Tuning an antibody Fv against a Brevibacillus WYL domain-containing protein

The target is a WYL domain-containing protein from Brevibacillus: MRSELERYCQRQQTVELIYLSRSGETTKRAVKIIAVNGDRIKAYCYTRRAYRVFCLANILAVAPRDDQAAGM

The starting Fv, numbered sequentially along each chain, is: VH: EVQLQQSGPDLVKPGASVKISCKTSGYSFTFEPMHWVKQSHGKSLEWIGGIAIYVGIISYNQKFKDKATMTVDKSSSTGYMELRSLTSEDSAVYYCTRSEANEDEGNYIAYWGQGTLVTVSS VL: DIQMTQTTSSLSASLGDRVTITCSASQGIKNELNWYQQKPDGTVKLLIYYSDGRSSGVPSRFSGSGSGTDYSLTISNLEPEDIATYYCQQSNEFPLTFGGGTKLEIK

Backbone model:
Amino acid sequence: MRSELERYCQRQQTVELIYLSRSGETTKRAVKIIAVNGDRIKAYCYTRRAYRVFCLANILAVAPRDDQAAGM
Amino acid sequence: EVQLQQSGPDLVKPGASVKISCKTSGYSFTFEPMHWVKQSHGKSLEWIGGIAIYVGIISYNQKFKDKATMTVDKSSSTGYMELRSLTSEDSAVYYCTRSEANEDEGNYIAYWGQGTLVTVSS
Amino acid sequence: DIQMTQTTSSLSASLGDRVTITCSASQGIKNELNWYQQKPDGTVKLLIYYSDGRSSGVPSRFSGSGSGTDYSLTISNLEPEDIATYYCQQSNEFPLTFGGGTKLEIK
């Protein structure tokens, strides 16, 4: 997982995450990864139009996504 | 130490434009978004817009999209906001800000500039 | 747009008092509610993020609570430096919106 996220970060590849929140909900997030730091990633979330921090351990899946869905 | 230093106060005539600068230091400029906030005298705070600098995405409050233009200069770690076609309604203090993110806990404005007073004289 | 309402625009209290400032949203904001303090000189700082998270360096006498549409900031043991205006702000959706503010005075 970590090395895959680092490659997506370096390529500035938009990805889709399946993320397990602290509340136990799973969500689908379209993001562009800004940094991979320790046990976390910082990313721009297109759905929320905001920067978000995700815990690596709670990322259940990641897949590349077409940048055309990113908006502006 | 994170700092956001804004340009000094401006006294301007109606119909003119003004450009406020916000020079930053103490952090990686492109890794954090910059937001601008208006406070009219004795009134609440209004969000003008923000720039997600890393991805180059600009979000305007619809109320200000025809009034304000936000830009950045990455080489000098400086943000700018230009206000055009000034009227007395634009007289306010304008803050540049940096938001932060926390995991599963949303975004918040962690750092505020000192504010820039713009006065539009009749 | 999500409207943020602070029904109390001004509040007067004595030193050592416990005060509660309320904020309501026009729709659920999923705890994405922040509180800011603006001193009389115009200086603004973050107090509380995500409903109840205390920002670094903020005294423990400040606490936040709430969920859904209804949120509050509590100041226990009021100090002279707490003279300020307090704003709530939602970050659940754009545009980001602020409450009208509650000015706290010491009598």

Every structure and binding outcome here comes from computation, and none has been measured.

VH P33 rests against target Y51. Does VH P33F compromise recognition of the target?

Prediction: Yes, recognition suffers. The variant cannot be placed reliably on the target, so its contacts are unknown, but a phenyl ring may be too large for the space beside Y51. Proline stays.

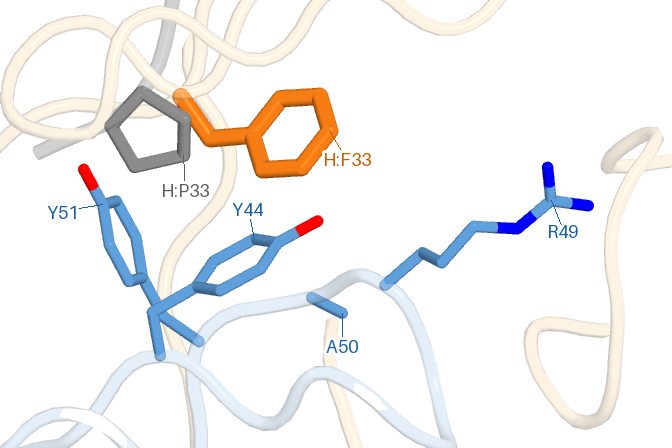
VH P33F near target Y44, R49, A50 and Y51, with the old side chain gray, the new one orange and target residues blue. Here and below, any dashes link polar atoms that lie close in one sampled model; the text counts only contacts that most of the models share.

VH N107 hydrogen-bonds to the backbone of target Y51. Does VH N107D improve or worsen binding?

Prediction: Neither; it looks neutral. Aspartate trades that bond for a salt bridge with target R52, while VH V55 loses its packing against target K32. Gains and losses plausibly cancel, and the starting design remains the running best.

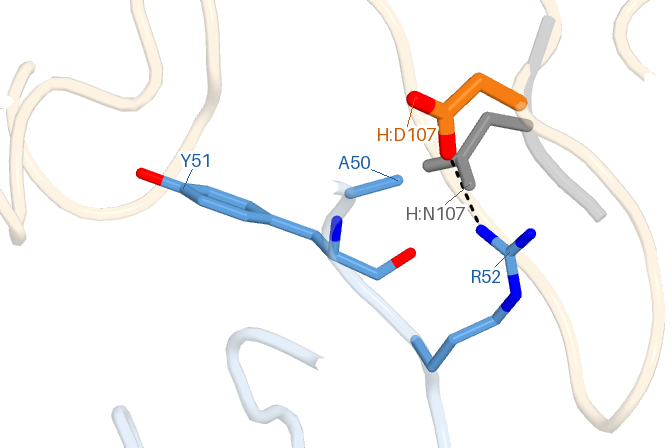
VH N107D beside target A50, Y51 and R52.

VH A52 lies against target Y44 and Y51, VL E32 forms salt bridges with target R48 and R52, and VL S91 grazes R48. Should VH A52S with VL E32K/S91G go into the affinity-maturation round?

Prediction: No; the set seems to undermine binding severely. No dependable complex emerges. Placing lysine beside two arginines is an obvious suspect, although the mutations are not tested separately.

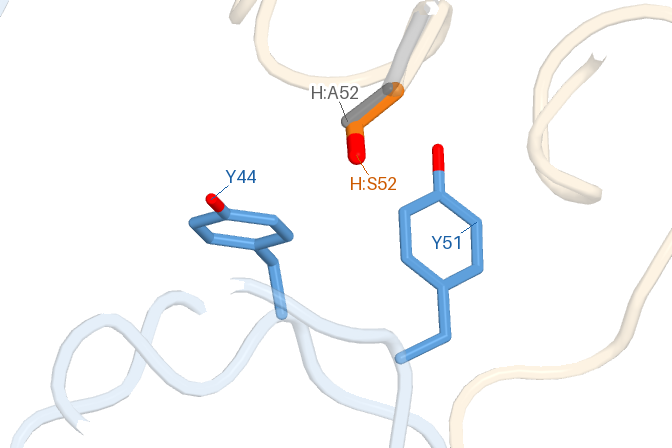
VH A52S near target Y44 and Y51, with the variant laid onto the earlier design's pose.

VH F31 makes a hydrophobic contact with target I34. Would VH F31L be worth keeping for binding purposes?

Prediction: Not especially; binding barely changes. Leucine only brushes target I34, K42 and Y51, which suggests that close aromatic packing here contributes little. The running best keeps phenylalanine.

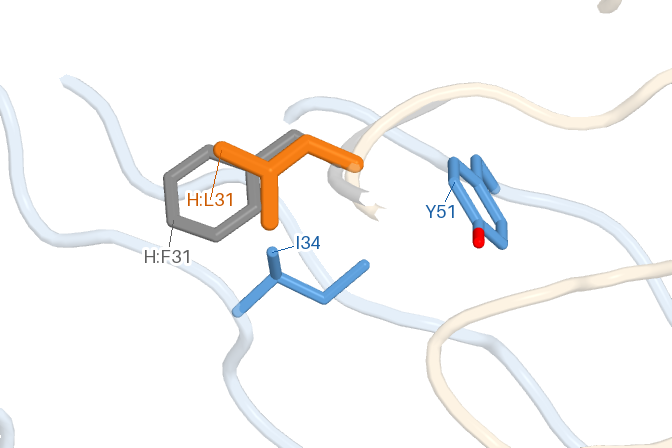
VH F31L beside target I34 and Y51.

VH D104, in CDR-H3, sits against target S21 and R22. Does VH D104A compromise recognition?

Prediction: No, recognition improves. Alanine hardly reaches R22, but neighboring VH E105 gains a salt bridge with target R52. Removing one of three consecutive acidic side chains may let the loop settle more favorably. This variant becomes the running best.

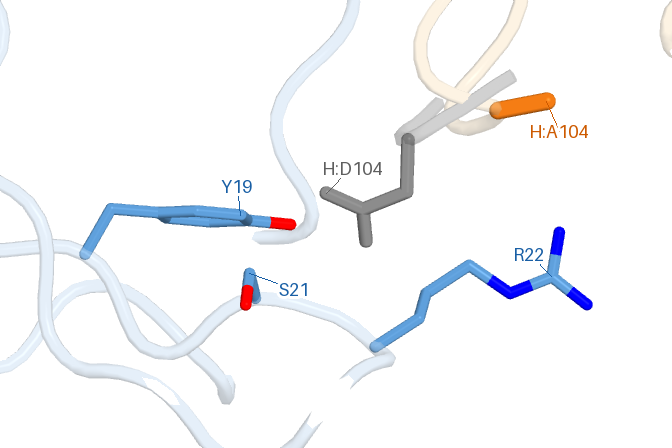
VH D104A near target Y19, S21 and R22.

With VH A104 in place, VH N107 still bonds to the backbone of target Y51. Does VH N107D improve or worsen binding in this setting?

Prediction: It worsens it. Aspartate now only skims target A50 and R52, and the salt bridges from VH E103 to target R40 and from VH E105 to R52 disappear. Unlike before, no new salt bridge offsets the lost hydrogen bond, which may explain why the same mutation fares differently. Asparagine stays.

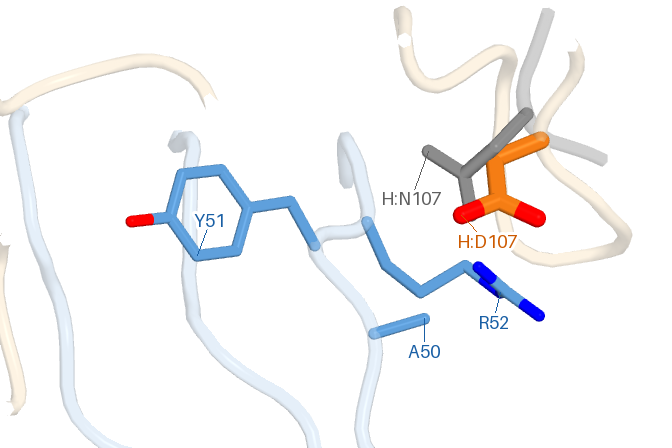
VH N107D in the VH A104 background, with target A50, Y51 and R52.

VH I53, in CDR-H2, hydrogen-bonds through its backbone to target Y51. Should VH I53P go into the maturation round?

Prediction: No; it seems to weaken binding greatly. Proline keeps only a glancing contact with Y51, and the bonds from VH T30 and N107 to that tyrosine vanish too. VH E105 loses its bridge to target R52, while VL F94 gains packing against target R48. Proline restricts the backbone and lacks an amide hydrogen, so it probably disturbs the network around Y51.

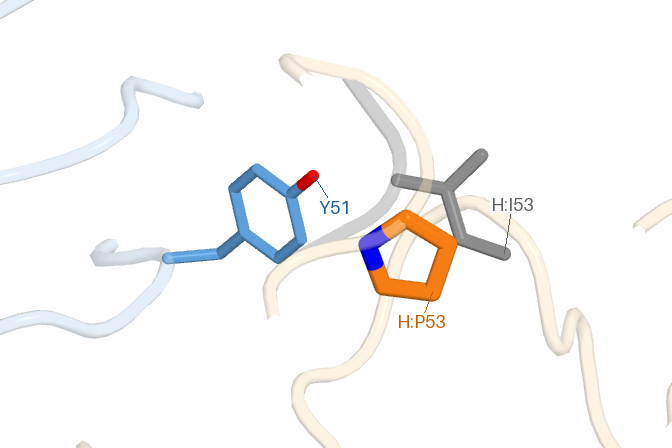
VH I53P beside target Y51.

VH I57 contacts target Y44 and Y46, VH S59 just reaches target R49, and VL F94 leans on R49. Would VH I57L/S59V with VL F94D be worth keeping?

Prediction: No, binding declines sharply. Both new VH residues pack against Y44, and VL D94 retains contact with R49 while adding a bond between their backbones. Despite further gains elsewhere, position 57 lets go of Y46, VH Y54 leaves target K32, and VH I53 and Y54 lose their backbone bonds to target Y51. These CDR-H2 losses may outweigh the additions, though no single mutation can be blamed.

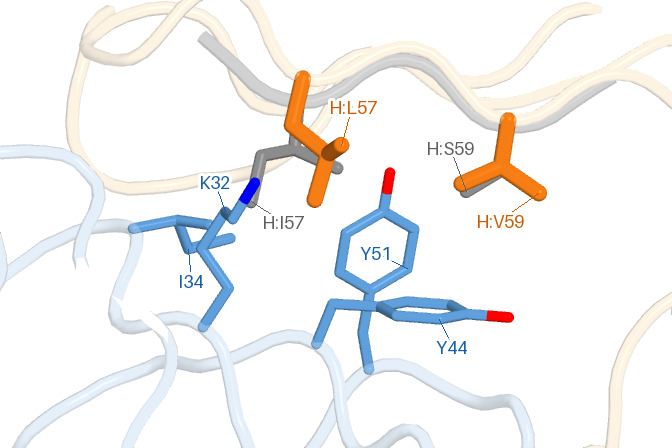
VH I57L/S59V near target K32, I34, Y44 and Y51, with the old binder laid onto the new pose.

VH E105 forms salt bridges with target R29, R48 and R52, VH G106 lightly touches R52, and VH N107 bonds to the backbone of target Y51. Does VH E105R/G106L/N107G compromise recognition?

Prediction: Yes, severely, and the set is dropped. The binding geometry is left uncertain. Charge reversal among arginines, added bulk and removal of a hydrogen-bonding side chain could each contribute.

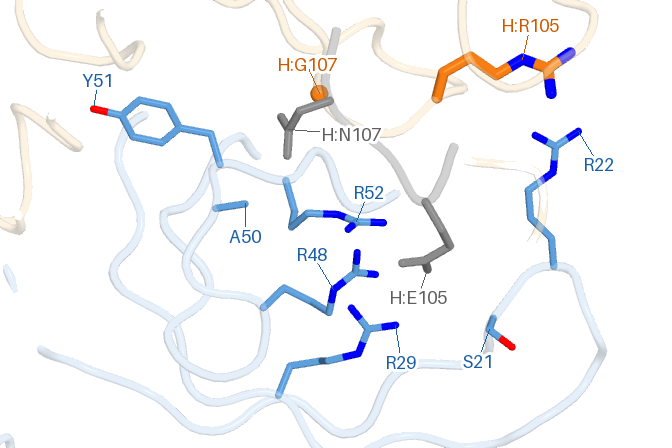
VH E105R/N107G near target S21, R22, R29, R48, A50, Y51 and R52, with the variant laid onto the earlier design's pose.

VH E103 forms a salt bridge with target R40. Does VH E103S improve or worsen binding?

Prediction: It improves it. VH S103 and A104 both form backbone-to-backbone hydrogen bonds with target V53, a strand residue. A104 also packs against target Y19 and bonds through its backbone to target R29. The R40 bridge and those of VH E105 are lost, suggesting that fitting the loop against the strand is worth more than these charge pairs. The mutation joins the running best.

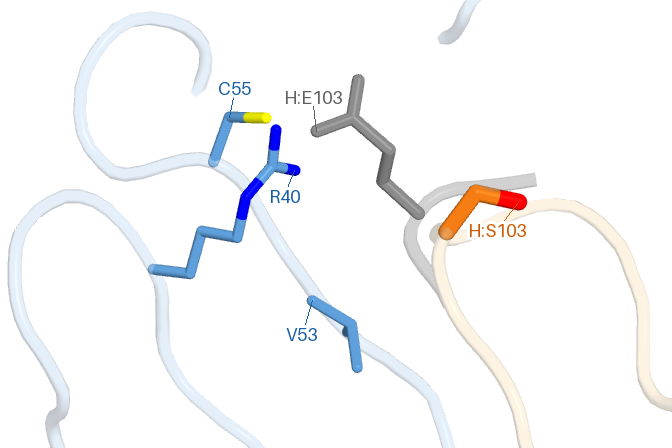
VH E103S near target R40, V53 and C55.

VH A101 nestles against target R52. Should VH A101F go into the maturation round?

Prediction: No; it seems to damage binding badly. Aromatic rings can stack on arginine, yet this variant finds no convincing position on the target. There is probably room here for a methyl group but not a ring.

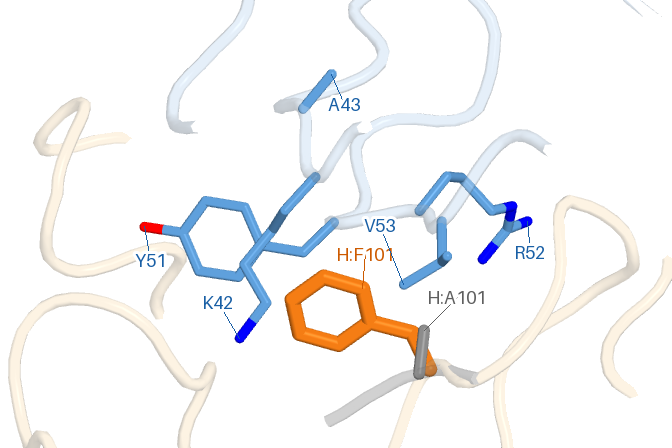
VH A101F near target K42, A43, Y51, R52 and V53.

VH T30, in CDR-H1, bonds through its backbone to target Y51. If VH T30K were adopted, would it be worth keeping?

Prediction: Yes, binding improves with it. Lysine makes no lasting contact with the target, so the contacts do not explain the gain. It is carried forward alongside VH E103S/D104A.

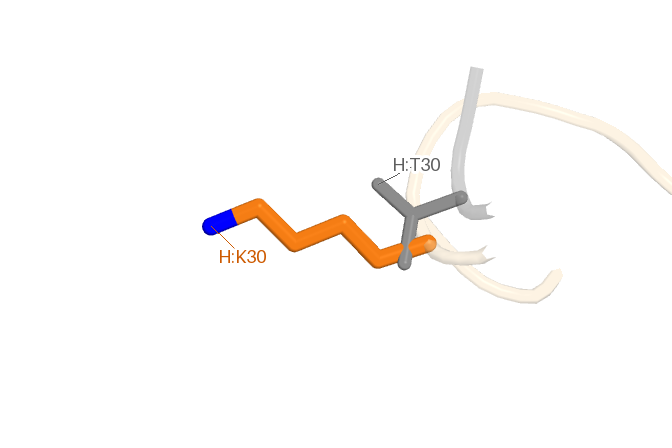
VH T30K, with no target residue close enough to be drawn.

VH A104 now packs against target Y19 and F54, and its backbone bonds to target R29, R52 and the backbone of V53. Does VH A104P compromise recognition?

Prediction: Yes, to a large degree. Proline preserves most of these contacts but loses the bond to V53, plausibly because it has no amide hydrogen to donate. VH Y54 also stops packing against target Y51, and VH N107 loses a bond to R52. New polar contacts elsewhere apparently cannot compensate, and alanine stays.

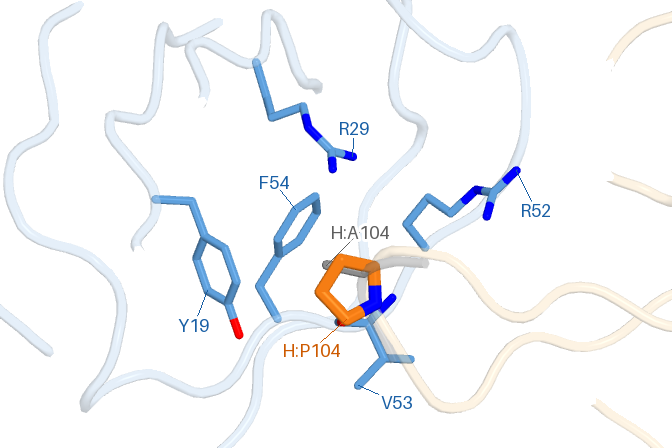
VH A104P among target Y19, R29, R52, V53 and F54.

VL F94, in CDR-L3, lies against target R49. Does VL F94N improve or worsen binding?

Prediction: It worsens it. Asparagine scarcely meets R49, although VH E105 gains a backbone bond to target R52. A broad ring likely covers the long arginine side chain better than a small amide does, and phenylalanine is retained.

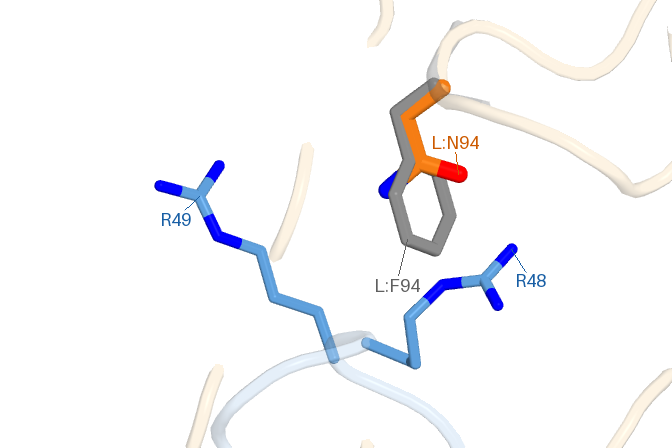
VL F94N beside target R48 and R49.

VH Y54 packs against target K32, I34 and Y51 and hydrogen-bonds to target I33 and Y51. VH A101 touches target R52, while VH A104 sits against target Y19 and F54 and pairs with the V53 backbone. Should VH Y54K/A101K/A104D go into the maturation round?

Prediction: No; it seems to undermine binding heavily. The complex is too uncertain to read contacts from. All three mutations put charge into packing positions, and both lysines would lie near basic target residues, so several causes are plausible.

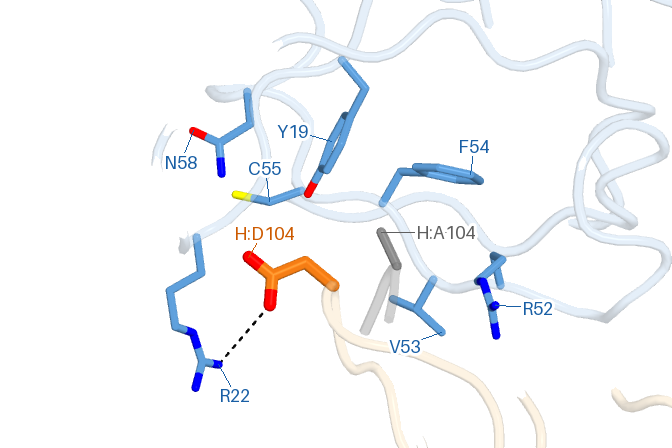
VH A104D near target Y19, R22, R52, V53, F54, C55 and N58.

VH E32 forms a salt bridge with target K42. Would VH E32I be worth keeping?

Prediction: No, binding declines with it. Isoleucine and VH A101 both pack against target Y51, but the salt bridge is gone, and Y51 loses its packing with VH A52 and its bonds to the VH I53 and Y54 backbone. The new hydrophobic contacts seem a poor exchange for that arrangement.

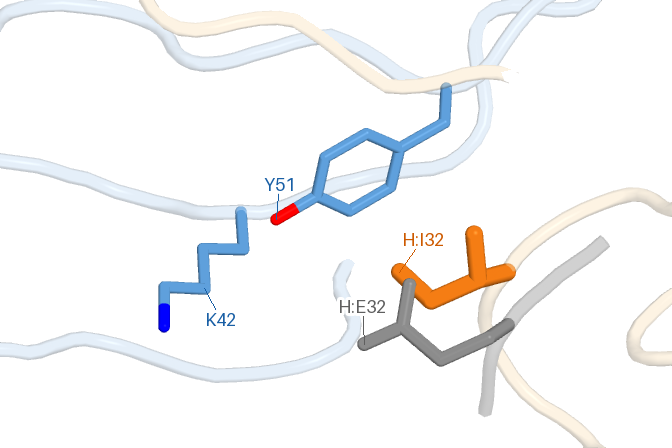
VH E32I beside target K42 and Y51.

VH G106 grazes target R52, VL Y50 has no consistent target contact, and VL N92 bonds through its backbone to target R48. Does VH G106D with VL Y50F/N92R compromise recognition?

Prediction: No, recognition improves, and the set is kept. The backbones of VH D106 and E105 now bond to R52, while VH N107 gives up its bond to that residue. VL F50 stays clear of the target, and VL R92 retains the backbone bond despite bringing positive charge close to R48. A better fit around R52 may be responsible, but no variant isolates any of these mutations.

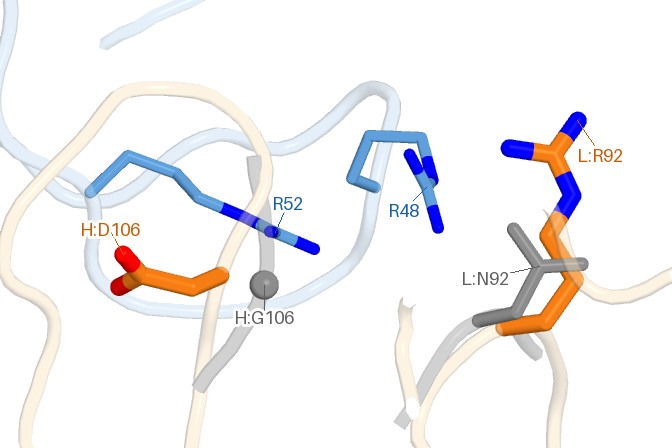
VH G106D and VL N92R near target R48 and R52.

The overall best design combines VH T30K/E103S/D104A/G106D with VL Y50F/N92R. It is predicted to bind far better than the starting Fv, and its interface is modelled with confidence.

Its sequence is: VH: EVQLQQSGPDLVKPGASVKISCKTSGYSFKFEPMHWVKQSHGKSLEWIGGIAIYVGIISYNQKFKDKATMTVDKSSSTGYMELRSLTSEDSAVYYCTRSEANSAEDNYIAYWGQGTLVTVSS VL: DIQMTQTTSSLSASLGDRVTITCSASQGIKNELNWYQQKPDGTVKLLIYFSDGRSSGVPSRFSGSGSGTDYSLTISNLEPEDIATYYCQQSREFPLTFGGGTKLEIK

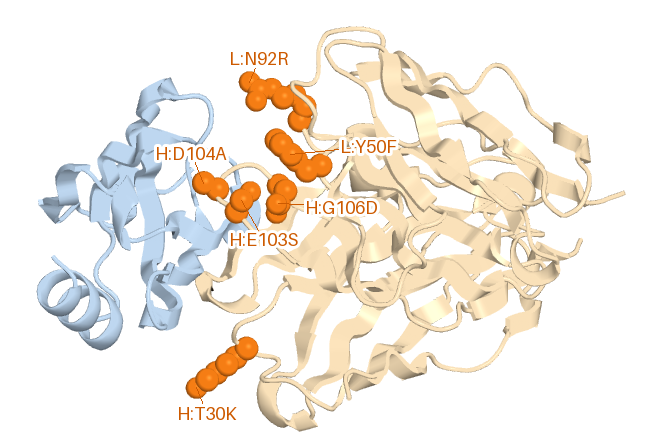
The whole final complex, with the target pale blue, the binder pale orange and side chains that differ from the start shown as orange spheres.

Against this target, the predictions favor a binder that surrounds target Y51 and the nearby I34, Y44 and Y46. Compact VH P33 and A52, aromatic VH Y54 and aliphatic VH V55 and I57 supply the packing, while VH N107 and the backbone of VH I53 and Y54 supply hydrogen bonds. They also favor small, uncharged residues at VH 103 and 104, where the loop pairs with the backbone of target V53, and alanine at VH 101 beside target R52.

The target's basic residues appear best served by selectively placed partners: VH E32 at target K42, VL E32 at target R48, aromatic VL F94 at target R49 and the CDR-H3 backbone at target R52. More salt bridges do not necessarily mean better predicted binding. The predictions argue against proline at VH 53 or 104, bulky rings at VH 33 or 101, and combinations that reverse acidic residues facing the target's arginines or put charges into packing positions.